# Changing a minibinder against a BACON domain-containing protein

The target is a BACON domain-containing protein from Mucilaginibacter, and the sequence here may be a single domain of it.

Target sequence: MKKIIFLSLFTLLTIFTFSCKKSNSHTVKYTIQGTAKSAVTYVDGNGNTQNVTGADASWTTSFASTEHGLALKLTVISIDGSNIGGKIFIDGNQTAASNGNSGSVSITATLP

Starting minibinder, 72 residues: SRRRLVRYFEKQIRKTMNNPDLIQFVKQASDENLVEVAELFAEVLDKKGMKKEAKELERLAKEFKEELKANQ

Folding the sequences together gives this model.
Amino acid sequence: MKKIIFLSLFTLLTIFTFSCKKSNSHTVKYTIQGTAKSAVTYVDGNGNTQNVTGADASWTTSFASTEHGLALKLTVISIDGSNIGGKIFIDGNQTAASNGNSGSVSITATLP
Amino acid sequence: SRRRLVRYFEKQIRKTMNNPDLIQFVKQASDENLVEVAELFAEVLDKKGMKKEAKELERLAKEFKEELKANQ
Repeated sequence: MKKIIFLSLFTLLTIFTFSCKKSNSHTVKYTIQGTAKSAVTYVDGNGNTQNVTGADASWTTSFASTEHGLALKLTVISIDGSNIGGKIFIDGNQTAASNGNSGSVSITATLP
Repeated sequence: SRRRLVRYFEKQIRKTMNNPDLIQFVKQASDENLVEVAELFAEVLDKKGMKKEAKELERLAKEFKEELKANQ
């Protein structure tokens, strides 16, 4: 009886300590708009630039980061000349958006 | 060669859509991304009826792809 109650209380405490030590983690999401293939460049959760070719409107990526002040960037370039757009979401909130009729858009945000 | 592929690719971008950002992307792309985007743009040229230009871009992309394999 004592050992079972102690194990249950210990498990409960470890769950709380994980929650209490969470440093300001934010979820970043990039989305694009357009029905055509695009070249996409974005800053990932490590601050590195990533490149994707052949992205369409179904393309998205997301990551978590605790880096205060991380410079987020999304660049979308139309390969076929059609109109394109992009959006940046932080914690489900749209923080940047643009649509381009010049064949490309570039948008930025800063992780809080 | 990479230089030959980029020069021809830039020429075709200027001829069709003249998108400076796509030209810059092509010039700065990794070797792998350059081959991929060239192949995609060849499809765009083909759909526009520019079949000679599409085939030439495909040929240059394939040539560069083979050069990359040979240098591994």

The site lies across target strands carrying A39, N51, T53, I77 and S104, with K37, I79 and D80 in adjoining loops. The binder meets it mainly through helices 2 and 3.

All structures and binding effects here are computed rather than measured, and may be mistaken. Each step is compared with the parent, the best design so far, and its changes carry forward only where stated.

## Step 1: N18M and F25Y

N18M with F25Y is predicted to bind better than the parent. Loop position 18 makes no steady target contact either way. On helix 2, Y25 still packs on target A39 and I77 but leaves N51 and T53. The contacts do not explain the gain, and neither change can be credited alone. Both carry forward.

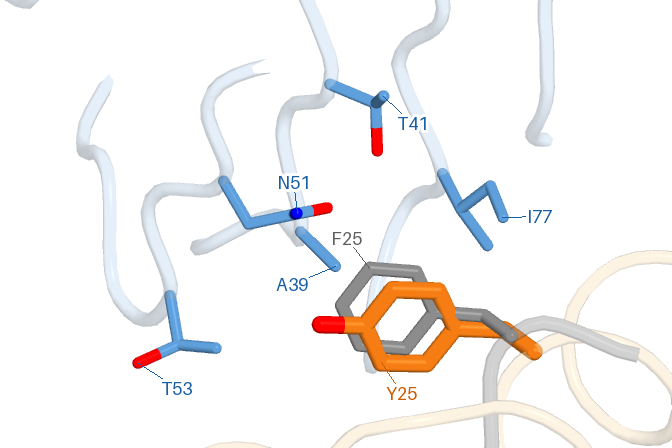
F25Y beside target A39, N51, T53 and I77, with the old side chain gray, the new one orange and target residues blue. Each close-up shows one of several predicted models, with close polar atoms joined by dashes; only those that persist from model to model count as bonds in the text.

## Step 2: V37L and E58R

The V37L, E58R variant has a predicted affinity similar to the parent's. On helix 3, the longer leucine trades target I79 for T53, while binder L40 picks up I79, perhaps compensating. Position 58, on helix 4, stays outside the interface.

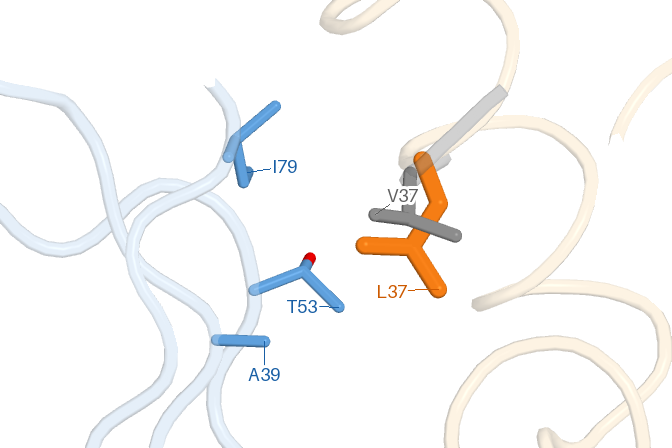
V37L beside target A39, T53 and I79.

## Step 3: N33Q and V37F

Following N33Q and V37F, the modelled complex shows greatly impaired binding. On helix 3, position 33 exchanges packing on target T53 for a hydrogen bond to the N51 backbone. F37 leaves target I79 for A39 and T53. The rigid ring may be too bulky here, though its effect is not isolated.

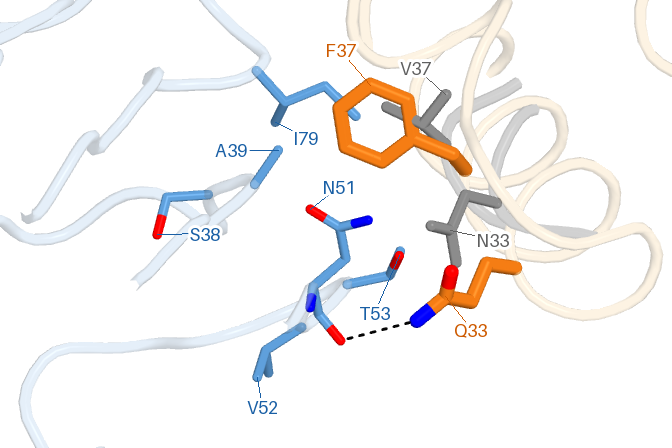
N33Q and V37F beside target A39, N51, T53 and I79.

## Step 4: E36A and F41I

If we introduce E36A and F41I, we see far looser predicted binding. In the parent, E36 packs on and hydrogen-bonds to target T53, and F41 rests on target I79. The variant cannot be placed reliably, so we can only infer that losing the carboxylate, the ring or both undermines the hold of helix 3.

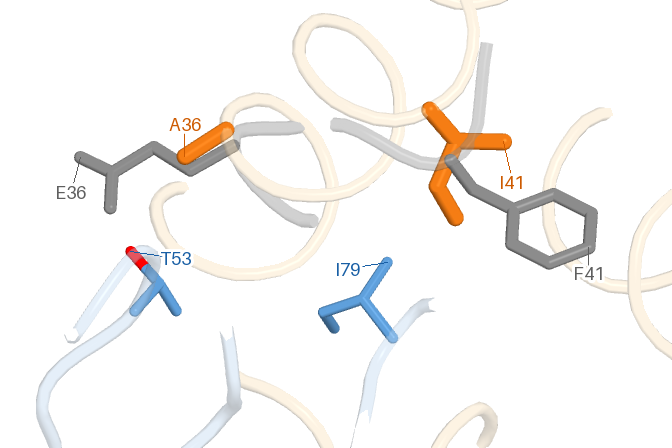
E36A and F41I laid onto the parent's pose, beside target T53 and I79.

## Step 5: V26A and V37L

With V26A and V37L, predicted affinity rises. L37 now spans target T53 and I79, where valine reaches only I79. Binder M18 gains target D80, and binder N19 engages I77 and S104 as binder D21 withdraws from them.

Position 26, on helix 2, has no steady contact before or after. Since V37L brings no gain in step 2, the smaller alanine may help indirectly, by letting the helices settle differently. Both changes carry forward.

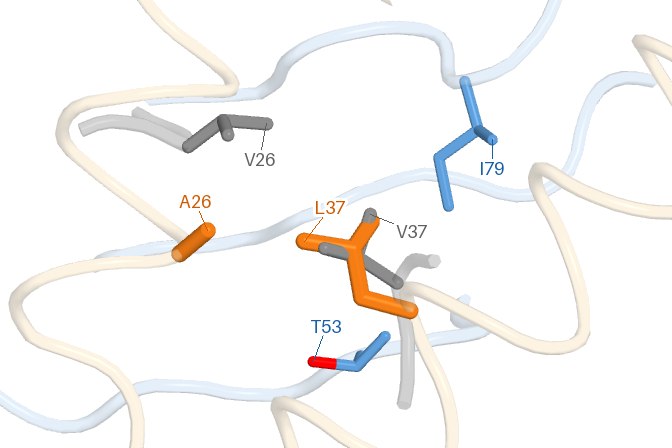
V26A and V37L, with target T53 and I79.

## Step 6: R4A and K62Q

R4A with K62Q is predicted to be roughly equivalent to the parent. These positions, on helices 1 and 4, have no lasting target contact in either form, so their positive charges appear dispensable.

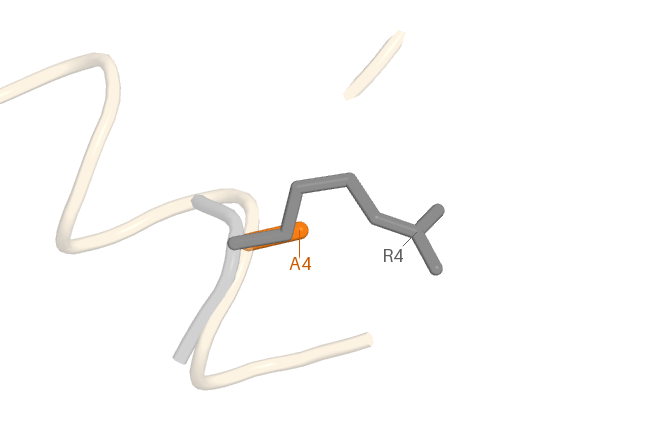
R4A, with no target residue near enough to draw.

## Step 7: L22E and L40W

The L22E, L40W variant has much lower predicted affinity. In the parent, L22 on helix 2 covers target I77, and L40 on helix 3 lies against target K37 and I79. No dependable pose emerges for the variant. Burying a charge against isoleucine could be costly, as could crowding by tryptophan.

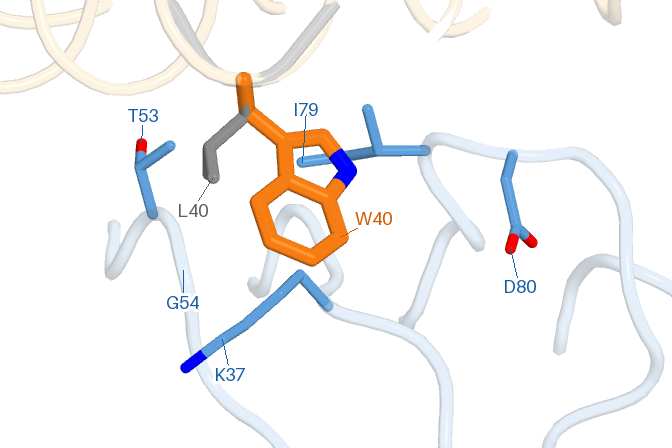
L40W laid onto the parent's pose, beside target K37, T53 and I79.

## Step 8: D21A and Y25F

Following D21A and Y25F, computed binding is essentially unchanged. On helix 2, A21 packs on target I77, which aspartate only grazes. F25 loses the tyrosine's hydrogen bonds to target T53 and the V52 backbone, keeps A39 and N51, and adds V40. Such bonds may gain little over bonds to water.

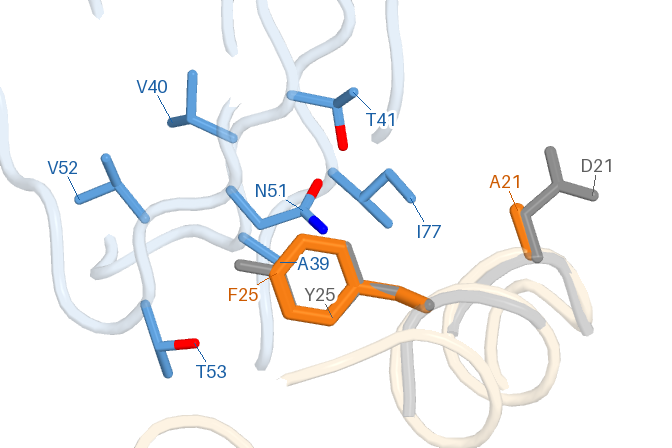
D21A and Y25F beside target A39, N51, T53 and I77.

## Step 9: L22I and N33L

Introducing L22I and N33L gives much looser predicted binding. I22 keeps target I77 and adds I79. L33 packs on target N51 and T53 but lacks the amide that bonds to the N51 backbone, and binder Y25 also loses its hydrogen bonds. The cost may lie in these polar losses or in fitting a beta-branched residue into helix 2.

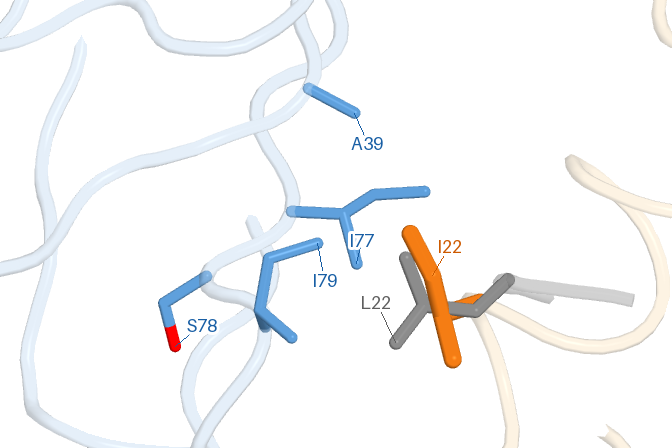
L22I beside target I77, S78 and I79.

## Step 10: Y25F and K51H

With Y25F and K51H, predicted affinity stays about level. F25 again gives up hydrogen bonds and adds target V40, while binder position 51, on helix 4, remains off the interface. This suggests that the ring at 25 matters more than its hydroxyl.

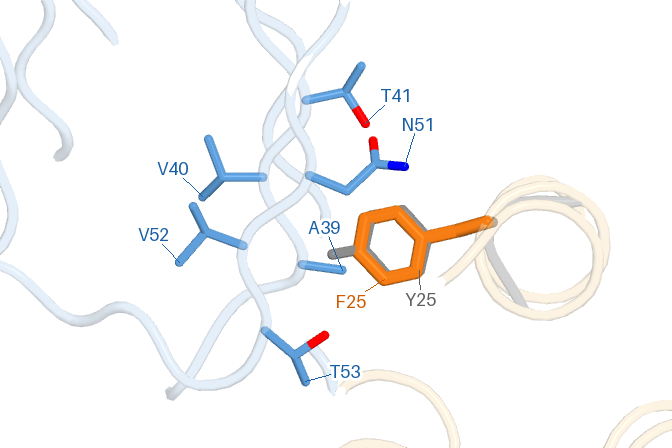
Y25F beside target A39, V40, N51 and T53.

## Step 11: D21S and E36D

D21S with E36D comes out about equal to the parent in predicted binding. S21 sits against target I77, which D21 only brushes. D36 retains the glutamate's packing on target T53, so a shorter acid seems sufficient.

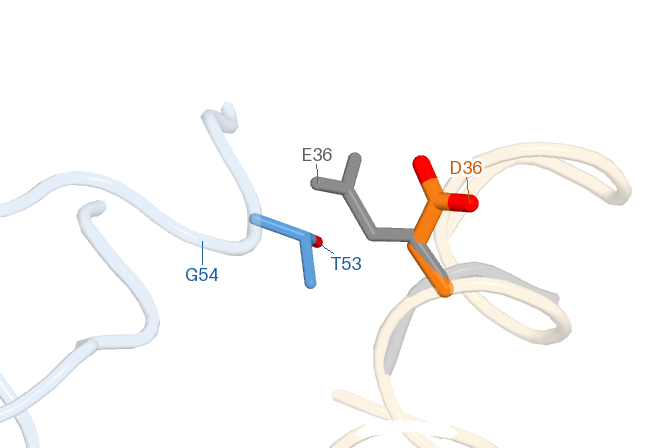
E36D beside target T53 and G54.

## Step 12: A29M and L37A

For the A29M, L37A variant, expected affinity is far lower. Alanine is probably too short to span target T53 and I79 as L37 does. Methionine also adds bulk at a loop position that has no steady target contact in the parent. The variant's pose is too uncertain to test either idea.

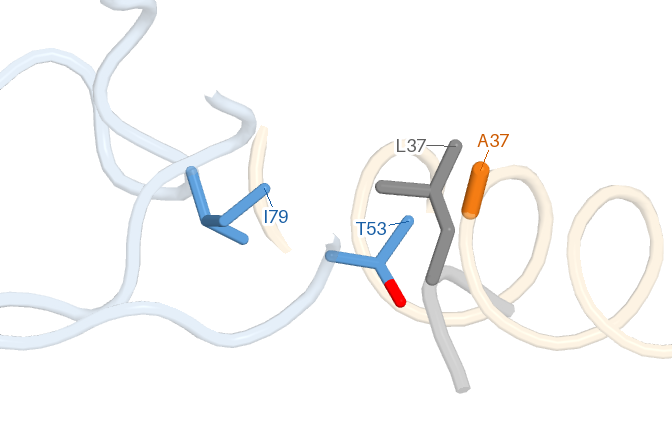
L37A beside target T53 and I79.

## Step 13: K11R and D21A

After K11R and D21A, the modelled complex binds much as before. Position 11, on helix 1, stays clear of the interface. A21 again packs on target I77 with no evident benefit, suggesting a tolerant position.

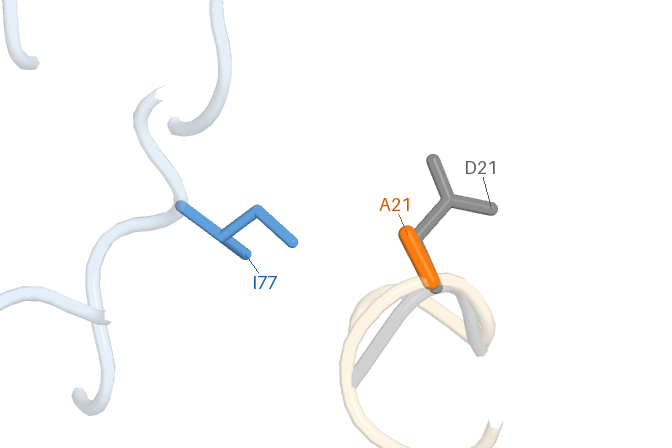
D21A beside target I77.

## Step 14: Y25F and L40R

If we introduce Y25F and L40R, predicted binding loosens. F25 behaves as in steps 8 and 10, where it is tolerated, which points to L40R. Arginine still touches target K37 and I79, but its positive charge probably suits neither the lysine nor the nonpolar isoleucine.

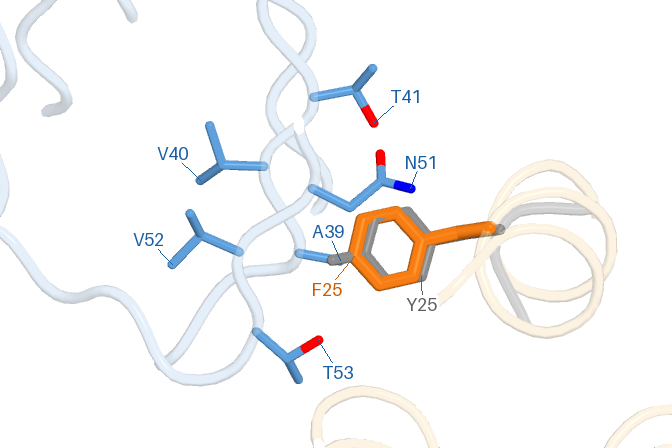
Y25F beside target A39, V40, N51 and T53.

## Step 15: L40V and V44N

With L40V and V44N, predicted affinity falls steeply. V40 keeps target K37 and I79 and adds G54. Further along helix 3, V44 packs on target I79 and D80, whereas asparagine only skims D80. Lost nonpolar cover over I79 is a plausible cause, though either change may contribute.

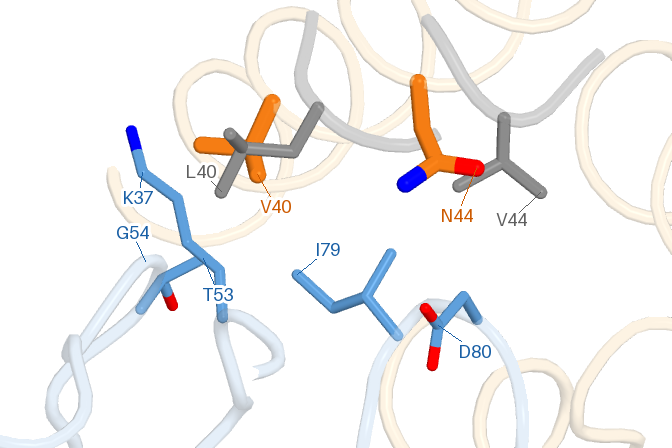
L40V and V44N beside target K37, G54, I79 and D80.

## Step 16: L22V and Y25I

L22V with Y25I is predicted to bind far worse than the parent. Valine shortens the side chain that meets target I77, and isoleucine removes the ring lying on target A39 and N51. Both are beta-branched and could strain helix 2, but no reliable pose shows their new contacts.

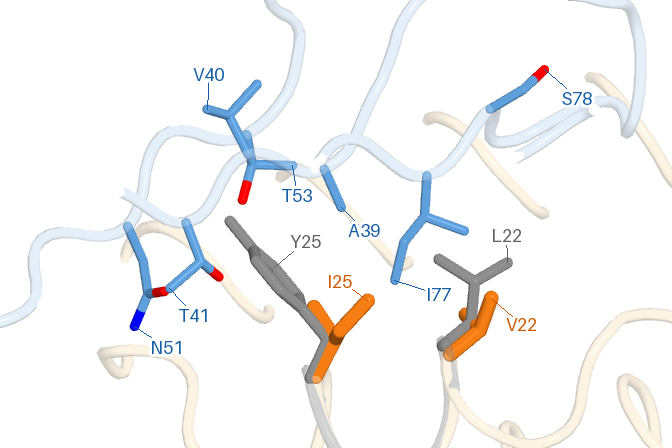
L22V and Y25I laid onto the parent's pose, beside target A39, N51 and I77.

## Step 17: L22H and L40M

The L22H, L40M variant has much lower computed affinity. H22 keeps target I77 and adds a hydrogen bond to the S78 backbone. M40 keeps target K37 and I79 and adds G54, while binder L37 loses I79. A polar ring against I77 and disturbed packing may outweigh the added contacts.

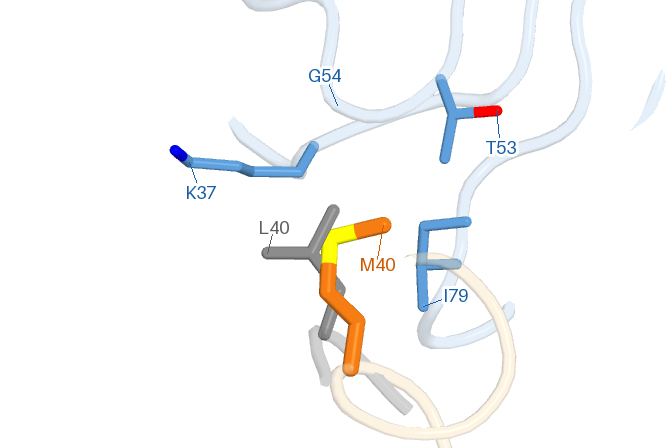
L40M beside target K37, G54 and I79.

## Step 18: N19V and L40F

Following N19V and L40F, the modelled complex shows impaired binding. In the binder's loop, V19 leaves target I77 for S104, V105 and S106, bonding to S104 through its own backbone. F40 spreads beyond target K37 and I79 to S38, A39, T53 and I77. The pose shifts, so the broader contact may come at the expense of fit.

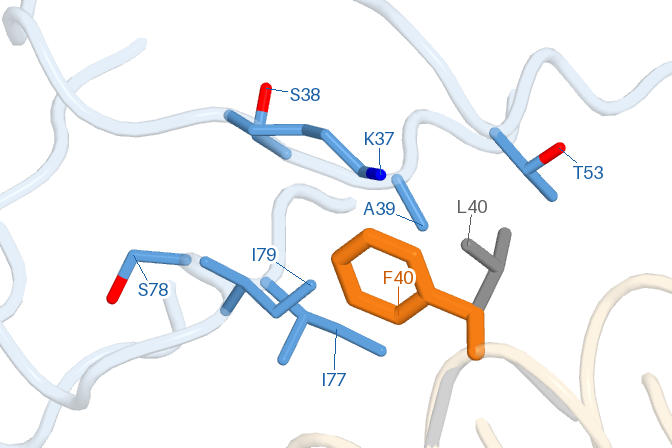
L40F with the old binder laid onto the new pose, beside target K37, A39, T53, I77 and I79.

## Step 19: M18Y and L40S

Introducing M18Y and L40S gives far looser predicted binding. Y18 loses the methionine's contact with target D80. S40 keeps target I79 but no longer reaches K37. A small polar side chain probably covers this patch poorly, although the loop change may share the cost.

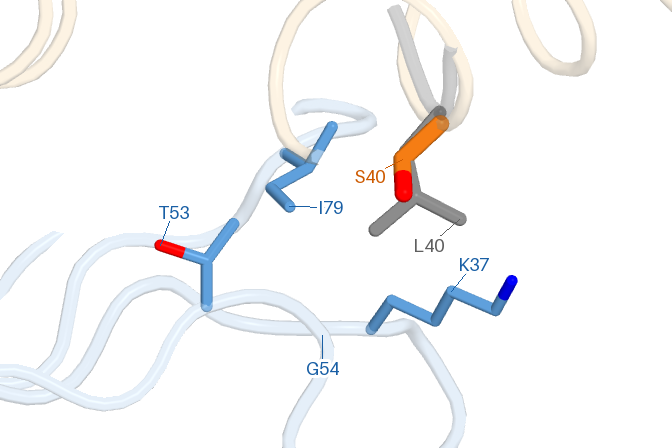
L40S beside target K37 and I79.

## The resulting design

The best design is that of step 5, carrying N18M, F25Y, V26A and V37L. It is predicted to bind far better than the start, with a confidently modelled interface.

Final sequence: SRRRLVRYFEKQIRKTMMNPDLIQYAKQASDENLVELAELFAEVLDKKGMKKEAKELERLAKEFKEELKANQ

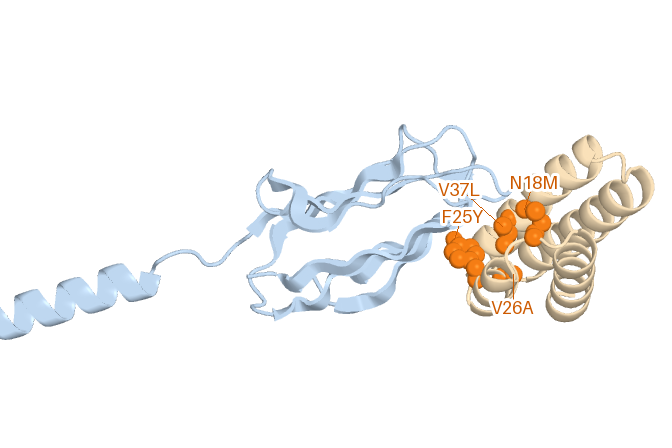
The whole final complex, with the target pale blue, the binder pale orange and side chains that differ from the start as orange spheres.

## What this target wants

The predictions favor nonpolar side chains fitted around target I77 and I79. Binder L22 covers I77, while L37, L40, F41 and V44 gather on I79. Next to this patch, they favor tyrosine or phenylalanine at binder position 25, over target A39 and N51.

At the rim, the favored design has N33 bonding to the target N51 backbone, an acid at 36 against target T53, N19 bonding to target S104, and M18 on target D80. Binder position 21 accepts aspartate, alanine or serine, and alanine at 26 accompanies the gain seen with L37.

Because the changes come in pairs, individual preferences remain inferences. The predictions argue against polar or beta-branched residues at 22, losing the ring at 25 or 41, replacing N33, alanine or phenylalanine at 37, and asparagine at 44. At 40 they favor keeping leucine: every variant that replaces it, whether with something larger, smaller or charged, is predicted to bind less well.